The target is a (2Fe-2S)-binding protein from Micrococcales.

Target sequence: MSSVNINVTDESGETRPAEWNEDQTLLDTLLANGFPVLATCGGNASCATCHTYIDPEHIEASGERTEAEADLLLMLDDVATENSRLACQTEYSVEMDGATVTLKAGM

Its site consists mostly of loops, with some helical surface, and mixes hydrophobic patches with acidic side chains. The binder is an antibody Fv, numbered sequentially along each chain.

Starting design: VH: QVQLVQSGAEVKKPGASVKVSCKASGYTFTISATNWVRQATGQGLEWMGWMLDHRDLTGYAQKFQGRVTMTRNTSISTAYMELSSLRSEDTAVYYCARETVVYTDGQVTTKNVWGQGTTVTVSS VL: QSVLTQPPSVSAAPGQKVTISCSGSSSNSGGRRFYWYQQLPGTAPKLLIYSDNIRFSGIPDRFSGSKSGTSATLGITGLQTGDEADYYCGTWGDSPDDGVVFGGGTKLTVL

Modelled complex:
Amino acid sequence: MSSVNINVTDESGETRPAEWNEDQTLLDTLLANGFPVLATCGGNASCATCHTYIDPEHIEASGERTEAEADLLLMLDDVATENSRLACQTEYSVEMDGATVTLKAGM
Amino acid sequence: QVQLVQSGAEVKKPGASVKVSCKASGYTFTISATNWVRQATGQGLEWMGWMLDHRDLTGYAQKFQGRVTMTRNTSISTAYMELSSLRSEDTAVYYCARETVVYTDGQVTTKNVWGQGTTVTVSS
Amino acid sequence: QSVLTQPPSVSAAPGQKVTISCSGSSSNSGGRRFYWYQQLPGTAPKLLIYSDNIRFSGIPDRFSGSKSGTSATLGITGLQTGDEADYYCGTWGDSPDDGVVFGGGTKLTVL
């Protein structure tokens, strides 16, 4: 089973590593490691509570936003940037190794 | 300390509607979601839906689609659940539960708090 | 779609341990992330465990959760009489319209 290591920075500014396994979305990884993130809709791209920022060096590696994700991010015009992804819609990629993911919980 | 206080018990006739309120006390109503769960006497828990407290987004359980409406008034930190076309099977205790991410003094935590419950009795 | 099956009751003596099972009954159970709730008599439920095995804040470590396939297990060690309650598992279904599915609940008696 393949995995990568990412660095997760919470809203306090504390950074911890997390192992991201190939069968997990980013949301799965964040929840399994006890990070302070909400999954109000259960990861179904309905609620935007799992919002994160991906560092600029890895935003392309994180993949393209889904259509539902993009629509929700438009609602978050106060926080969303070009580096925003919903963790539940962010799929594993080997190119994400070493990425920094920043939590902006609850948008 | 955050508490959720729900409105009082209701007795309704079949076909009527009920609106249950859920007020948060303590000043932290910023980024949170409210879930509604009901429980008939001697029965298990049944999820009804969620609502974001600060944005106009909801997710309703399929069973209640068309009969349930969840709303909020953020100025008084209150969430509402309205259930219409009541039947005797809707007799239950209705709970609100709030999940939130709290940022205080450089620390981030999650909280999960339940209201005391609101008994709704539907009888002819 | 998804149905979660729990034993209706379990019992054990103070100081002992007990496990409560929660089994998906459908072929593609929506058991992606399991939650466990405790409901003491006459009170609202309280979250014990989320994300299969993460204890919620303030929950003593004698409560534990685990997952195997589509099934989850709540473990309670060092039983106390104050642990007498109904215990519910919950999981998200496979789609937004499924929402949260709860098990039928397990009544724990401490004898």

Every structure and effect on binding here comes from computation, not experiment. Each candidate modifies the incumbent, the best design so far.

## Candidate 1

Would heavy-chain L57Y with light-chain W92S raise or lower binding relative to the start?

Prediction: Lower it sharply, most likely. Heavy-chain Leu57 originally meets target Leu72 and Met75, while light-chain Trp92 covers target Thr40, Cys41 and Gly42. No reliable complex emerges. Losing the broad tryptophan ring may be costly, but neither change is tested alone.

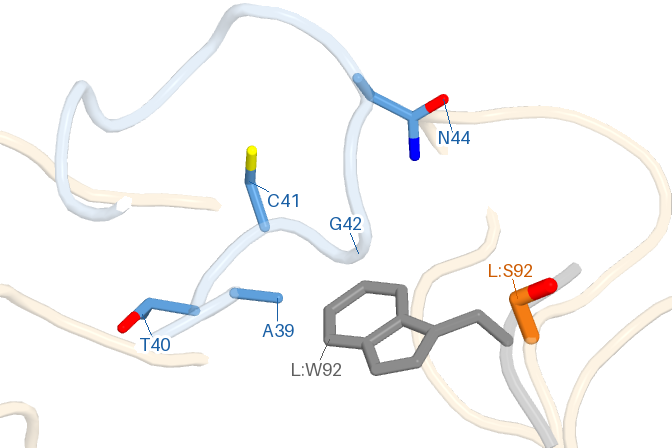
Light-chain W92S overlaid on the earlier pose near target Thr40 to Gly42, with the old side chain gray, the new orange and target residues blue. Only one of the repeated predictions is pictured each time, with dashes for its possible hydrogen bonds; some don't hold up in repeat predictions, and the text doesn't count them.

## Candidate 2

Were the binder to carry heavy-chain R55L and E99Y, how would it fare?

Prediction: Likely far worse than the incumbent. Arg55 forms a salt bridge with target Asp78 and hydrogen bonds to the target backbone at Met75 and Met107; leucine can do neither. Tyrosine adds bulk where Glu99 meets target Leu38. The candidate's placement is uncertain, so these explanations are tentative.

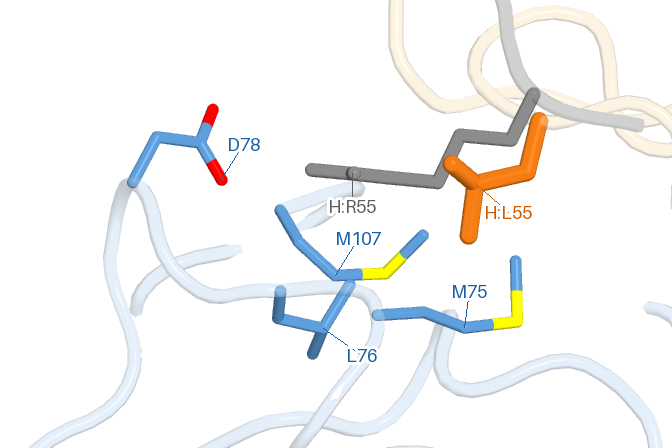
Heavy-chain R55L overlaid on the earlier pose near target Met75, Asp78 and Met107.

## Candidate 3

Is heavy-chain T110V with light-chain S51W bad news for binding?

Prediction: Yes, very bad news. In the incumbent, heavy-chain Thr110 rests against target Pro36, and light-chain Ser51 against target Leu31. Tryptophan may overfill the serine's space, though there is no dependable pose to check.

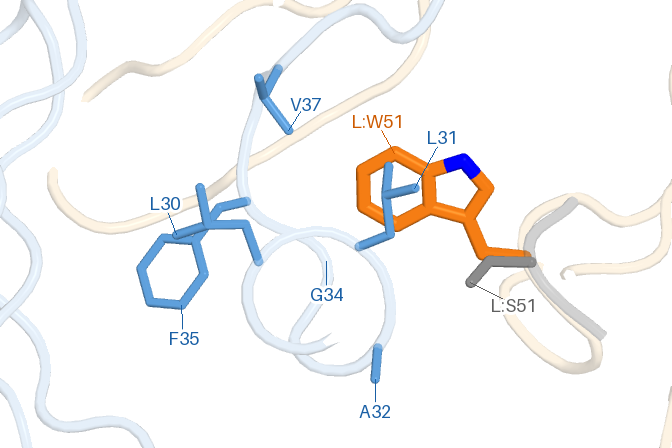
Light-chain S51W overlaid on the earlier pose near target Leu31, Ala32 and Gly34.

## Candidate 4

Should heavy-chain E99M with light-chain Y50R strengthen or weaken binding?

Prediction: Weaken it greatly, most likely. Heavy-chain Glu99 lies against target Leu38, and light-chain framework residue Tyr50 grazes target Gly34. The candidate cannot be placed reliably, and these modest contacts do not explain the drop.

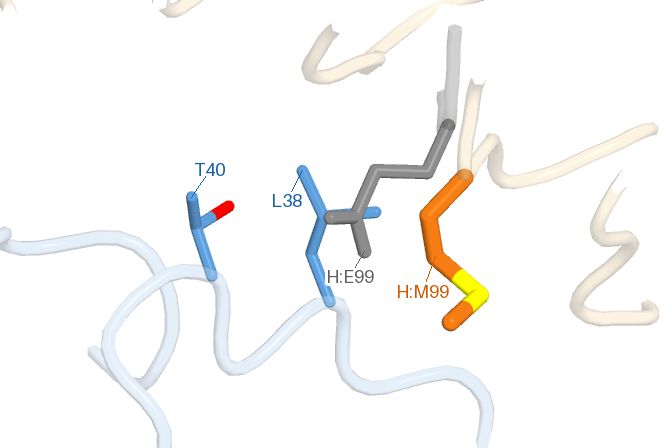
Heavy-chain E99M beside target Leu38 and Thr40.

## Candidate 5

How would the binder fare with light-chain G31R and D98G?

Prediction: Likely better, and both changes carry forward. Light-chain Gly31 has no lasting contact, whereas arginine forms a salt bridge with target Glu91 and hydrogen bonds to the backbone of target Asp23. Its length and positive charge plausibly suit this acidic patch. Light-chain position 98 stays unengaged, though it may contribute indirectly. Heavy-chain Glu99 also gains a hydrogen bond to target Thr40.

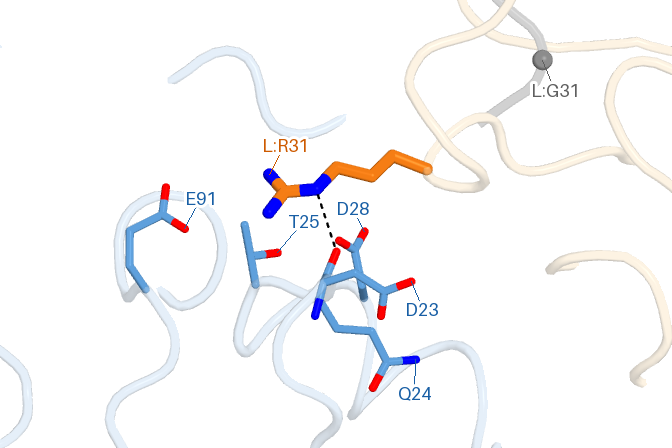
Light-chain G31R near target Asp23 and Glu91, with the old binder overlaid on the new pose.

## Candidate 6

Do heavy-chain A33V and T110V spell trouble for binding?

Prediction: Yes, serious trouble. The binder shifts: position 33 moves from target Thr40 to Leu38, and position 110 leaves target Pro36. Despite new hydrogen bonds elsewhere, heavy-chain Trp50 loses target Thr40 and Cys41. Branched valine may be too large to replace Ala33 against this loop.

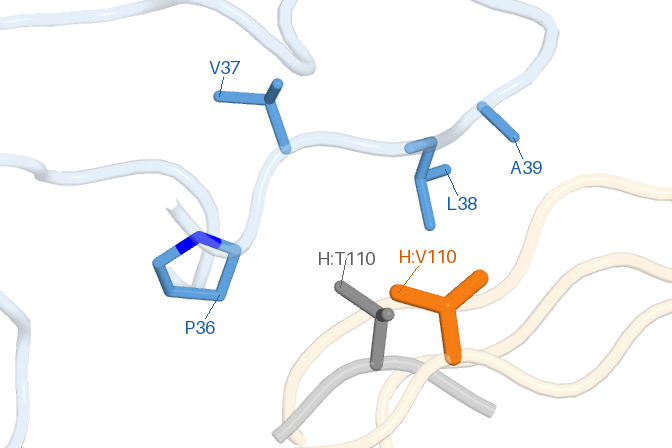
Heavy-chain T110V beside target Pro36 to Ala39.

## Candidate 7

Would heavy-chain T30I with light-chain G30K raise or lower binding?

Prediction: Raise it, most likely, so both join the incumbent. Heavy-chain Ile30 settles against target Glu11, where threonine has no persistent contact, perhaps by covering the glutamate's nonpolar stem. Light-chain position 30 has no stable partner before or after, although lysine's charge could complement the acidic target from a distance.

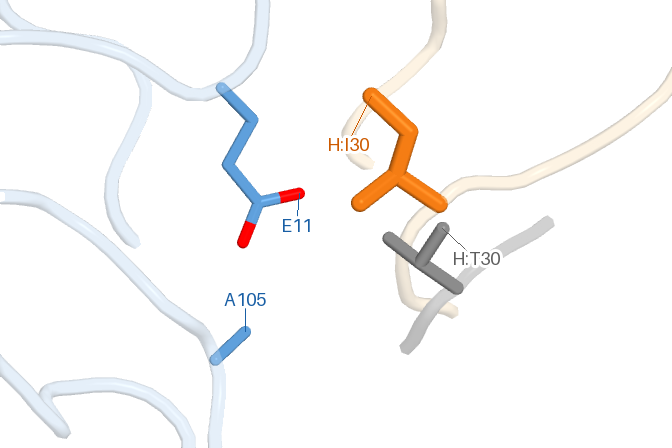
Heavy-chain T30I beside target Glu11 and Ala105.

## Candidate 8

Were the binder given heavy-chain A33V and H54N, how would it compare?

Prediction: Likely far worse. Val33 again trades target Thr40 for Leu38, and heavy-chain Trp50 and Leu52 also lose that threonine, suggesting crowding. Asn54 only brushes target Met107, which the larger histidine ring rests against.

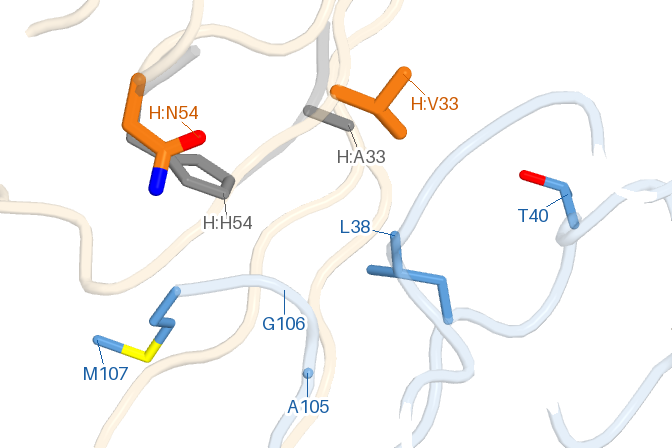
Heavy-chain A33V and H54N near target Leu38, Thr40 and Met107.

## Candidate 9

Are heavy-chain A33V and L57F bad news for binding?

Prediction: Yes, a large setback. Leu57 touches target Cys47 and Leu72, whereas phenylalanine reaches target Leu72, Met75 and Leu76. Val33 keeps target Thr40, but heavy-chain Leu52 loses it and heavy-chain Trp50 loses target Cys41. Repeated disruption of this loop implicates A33V without isolating it.

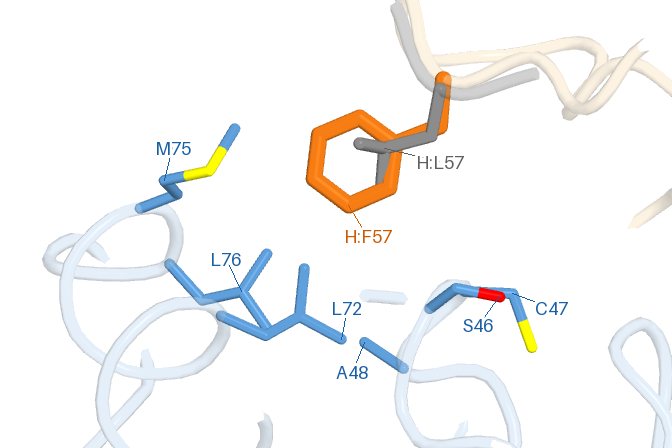
Heavy-chain L57F near target Cys47, Leu72, Met75 and Leu76.

## Candidate 10

Should light-chain K30H and W92E increase or decrease binding?

Prediction: Decrease it greatly, most likely. Trp92 spans target Thr40 to Gly42, but glutamate retains only Gly42. A flexible, charged side chain seems a poor substitute for a flat ring here. Light-chain position 30 remains unengaged, while heavy-chain Ile30 loses target Glu11.

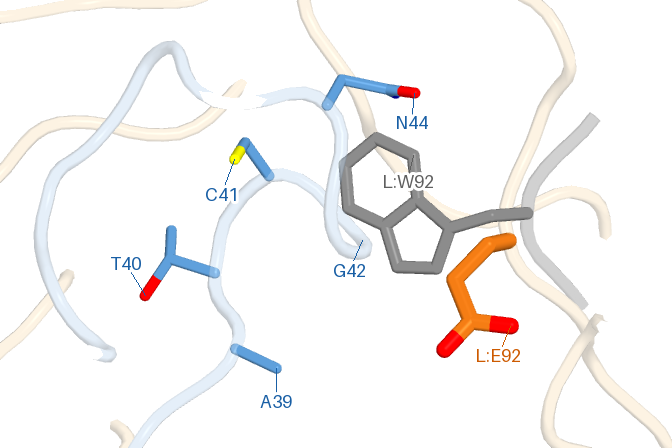
Light-chain W92E beside target Thr40, Cys41 and Gly42.

## Candidate 11

How would heavy-chain V108Q with light-chain K30G fare?

Prediction: Likely worse than the incumbent. Heavy-chain Val108 contacts target Asp10, Glu11, Ser12 and Pro36. Glutamine hydrogen bonds to the Glu11 backbone but gives up Ser12, and heavy-chain Leu57 loses target Leu72. The new bond may not repay the lost packing. Removing the lysine's charge could also matter, despite its lack of contacts.

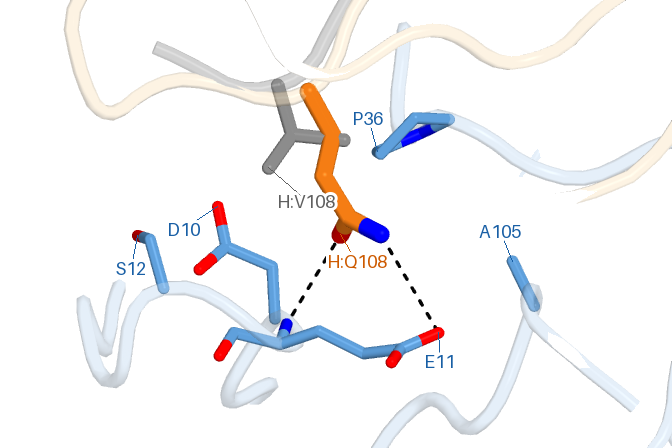
Heavy-chain V108Q near target Asp10, Glu11, Ser12 and Pro36.

## Candidate 12

Would heavy-chain L52A with light-chain S95T be bad for binding?

Prediction: Yes, very bad. Heavy-chain Leu52 sits against target Thr40 and Thr49, while light-chain Ser95 only skims target Asn44. Alanine may leave a gap, but no trustworthy pose is available to show one.

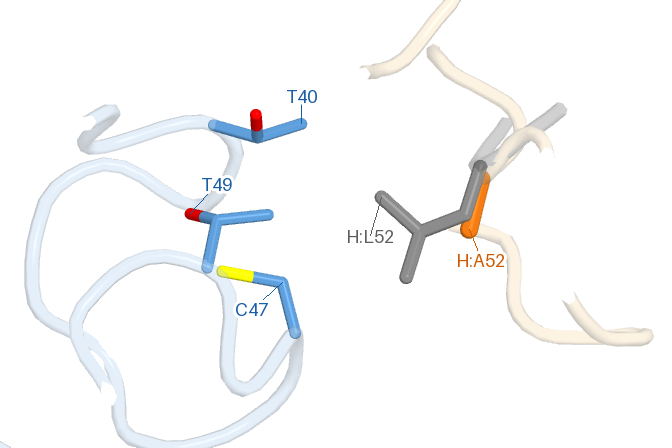
Heavy-chain L52A overlaid on the earlier pose near target Thr40, Cys47 and Thr49.

## Candidate 13

Would heavy-chain A33L and L57V raise or lower binding?

Prediction: Lower it steeply, most likely. Leucine may crowd target Thr40 where Ala33 fits, and valine may fall short of target Cys47 and Leu72, which Leu57 reaches. Both are inferences, since the candidate's position is unresolved.

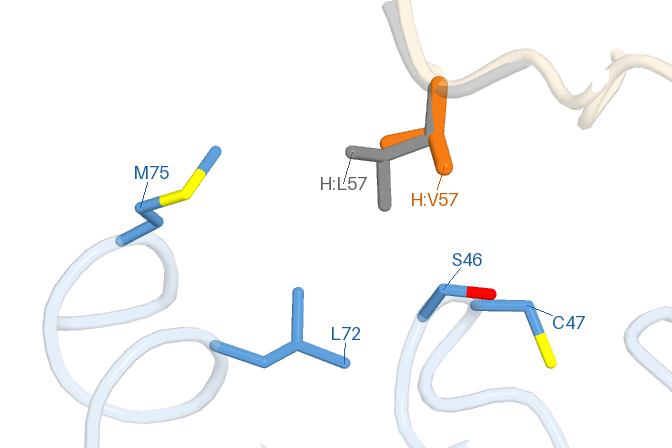
Heavy-chain L57V overlaid on the earlier pose near target Cys47 and Leu72.

## Candidate 14

Were the binder to carry heavy-chain T100L and V108Y, how would it do?

Prediction: Likely worse. Position 100 grazes target Leu38 either way. Tyr108 keeps most of valine's partners but loses target Asp10, and heavy-chain Tyr103 loses target Ser12. The added ring may fit this loop less neatly.

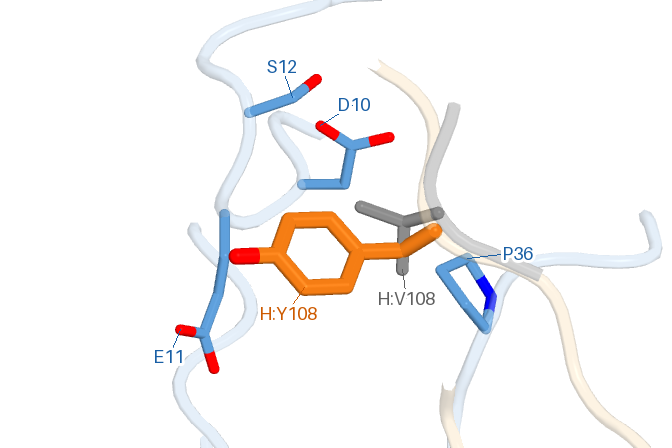
Heavy-chain V108Y near target Asp10, Glu11, Ser12 and Pro36.

## Candidate 15

Is heavy-chain V101I with light-chain Y50L bad news for binding?

Prediction: Yes, it is. Heavy-chain Ile101 keeps valine's contacts with target Pro36 and Leu38. Light-chain position 50 loses its faint contact with target Gly34, and light-chain Arg33 loses target Leu31 and a hydrogen bond to the backbone of target Gly42. The tyrosine may help position that arginine.

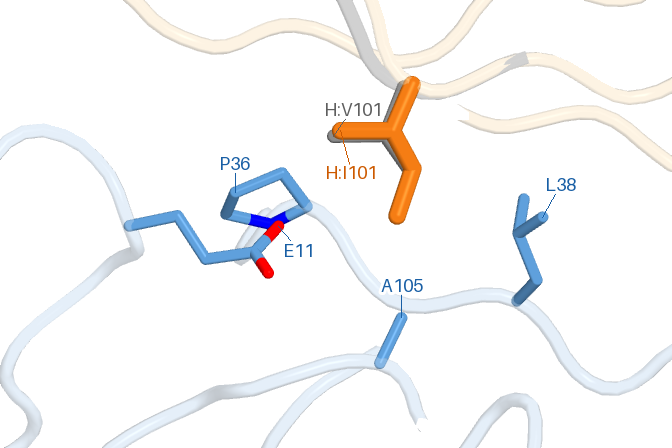
Heavy-chain V101I beside target Pro36 and Leu38.

## What the target wants

Candidate 7 is the best design overall, predicted to bind far better than the start. It carries heavy-chain T30I and light-chain G30K, G31R and D98G.

Final design: VH: QVQLVQSGAEVKKPGASVKVSCKASGYTFIISATNWVRQATGQGLEWMGWMLDHRDLTGYAQKFQGRVTMTRNTSISTAYMELSSLRSEDTAVYYCARETVVYTDGQVTTKNVWGQGTTVTVSS VL: QSVLTQPPSVSAAPGQKVTISCSGSSSNSKRRRFYWYQQLPGTAPKLLIYSDNIRFSGIPDRFSGSKSGTSATLGITGLQTGDEADYYCGTWGDSPDGGVVFGGGTKLTVL

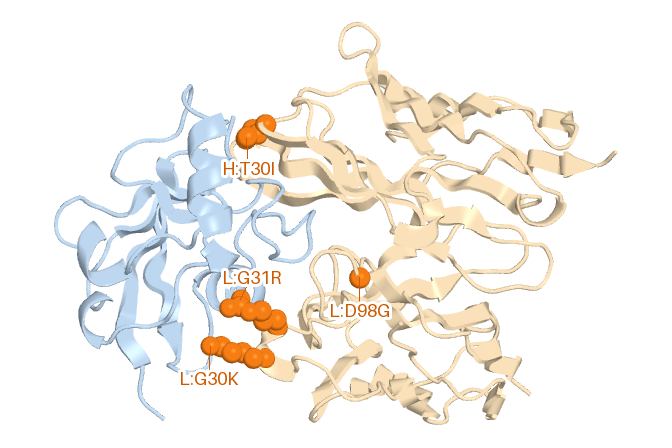
The final complex, with the target pale blue, the binder pale orange and side chains that differ from the start as orange spheres.

The predictions favor a close fit around target Thr40 and its loop: small heavy-chain Ala33, aliphatic heavy-chain Leu52, hydrogen-bonding heavy-chain Glu99, and the broad rings of heavy-chain Trp50 and light-chain Trp92.

Around that core, they favor positive charge facing acidic residues, with heavy-chain Arg55 at target Asp78, and light-chain Arg31 and Arg33 at target Glu91 and Asp28, respectively. Aliphatic side chains complete the fit: heavy-chain Ile30 and Val108 near target Glu11, and heavy-chain Leu57 against target Leu72.

Because changes come in pairs, individual preferences remain inferences. The predictions argue against enlarging heavy-chain Ala33, shrinking heavy-chain Leu52 or light-chain Trp92, removing heavy-chain Arg55, or gaining peripheral contacts at the expense of packing around target Thr40.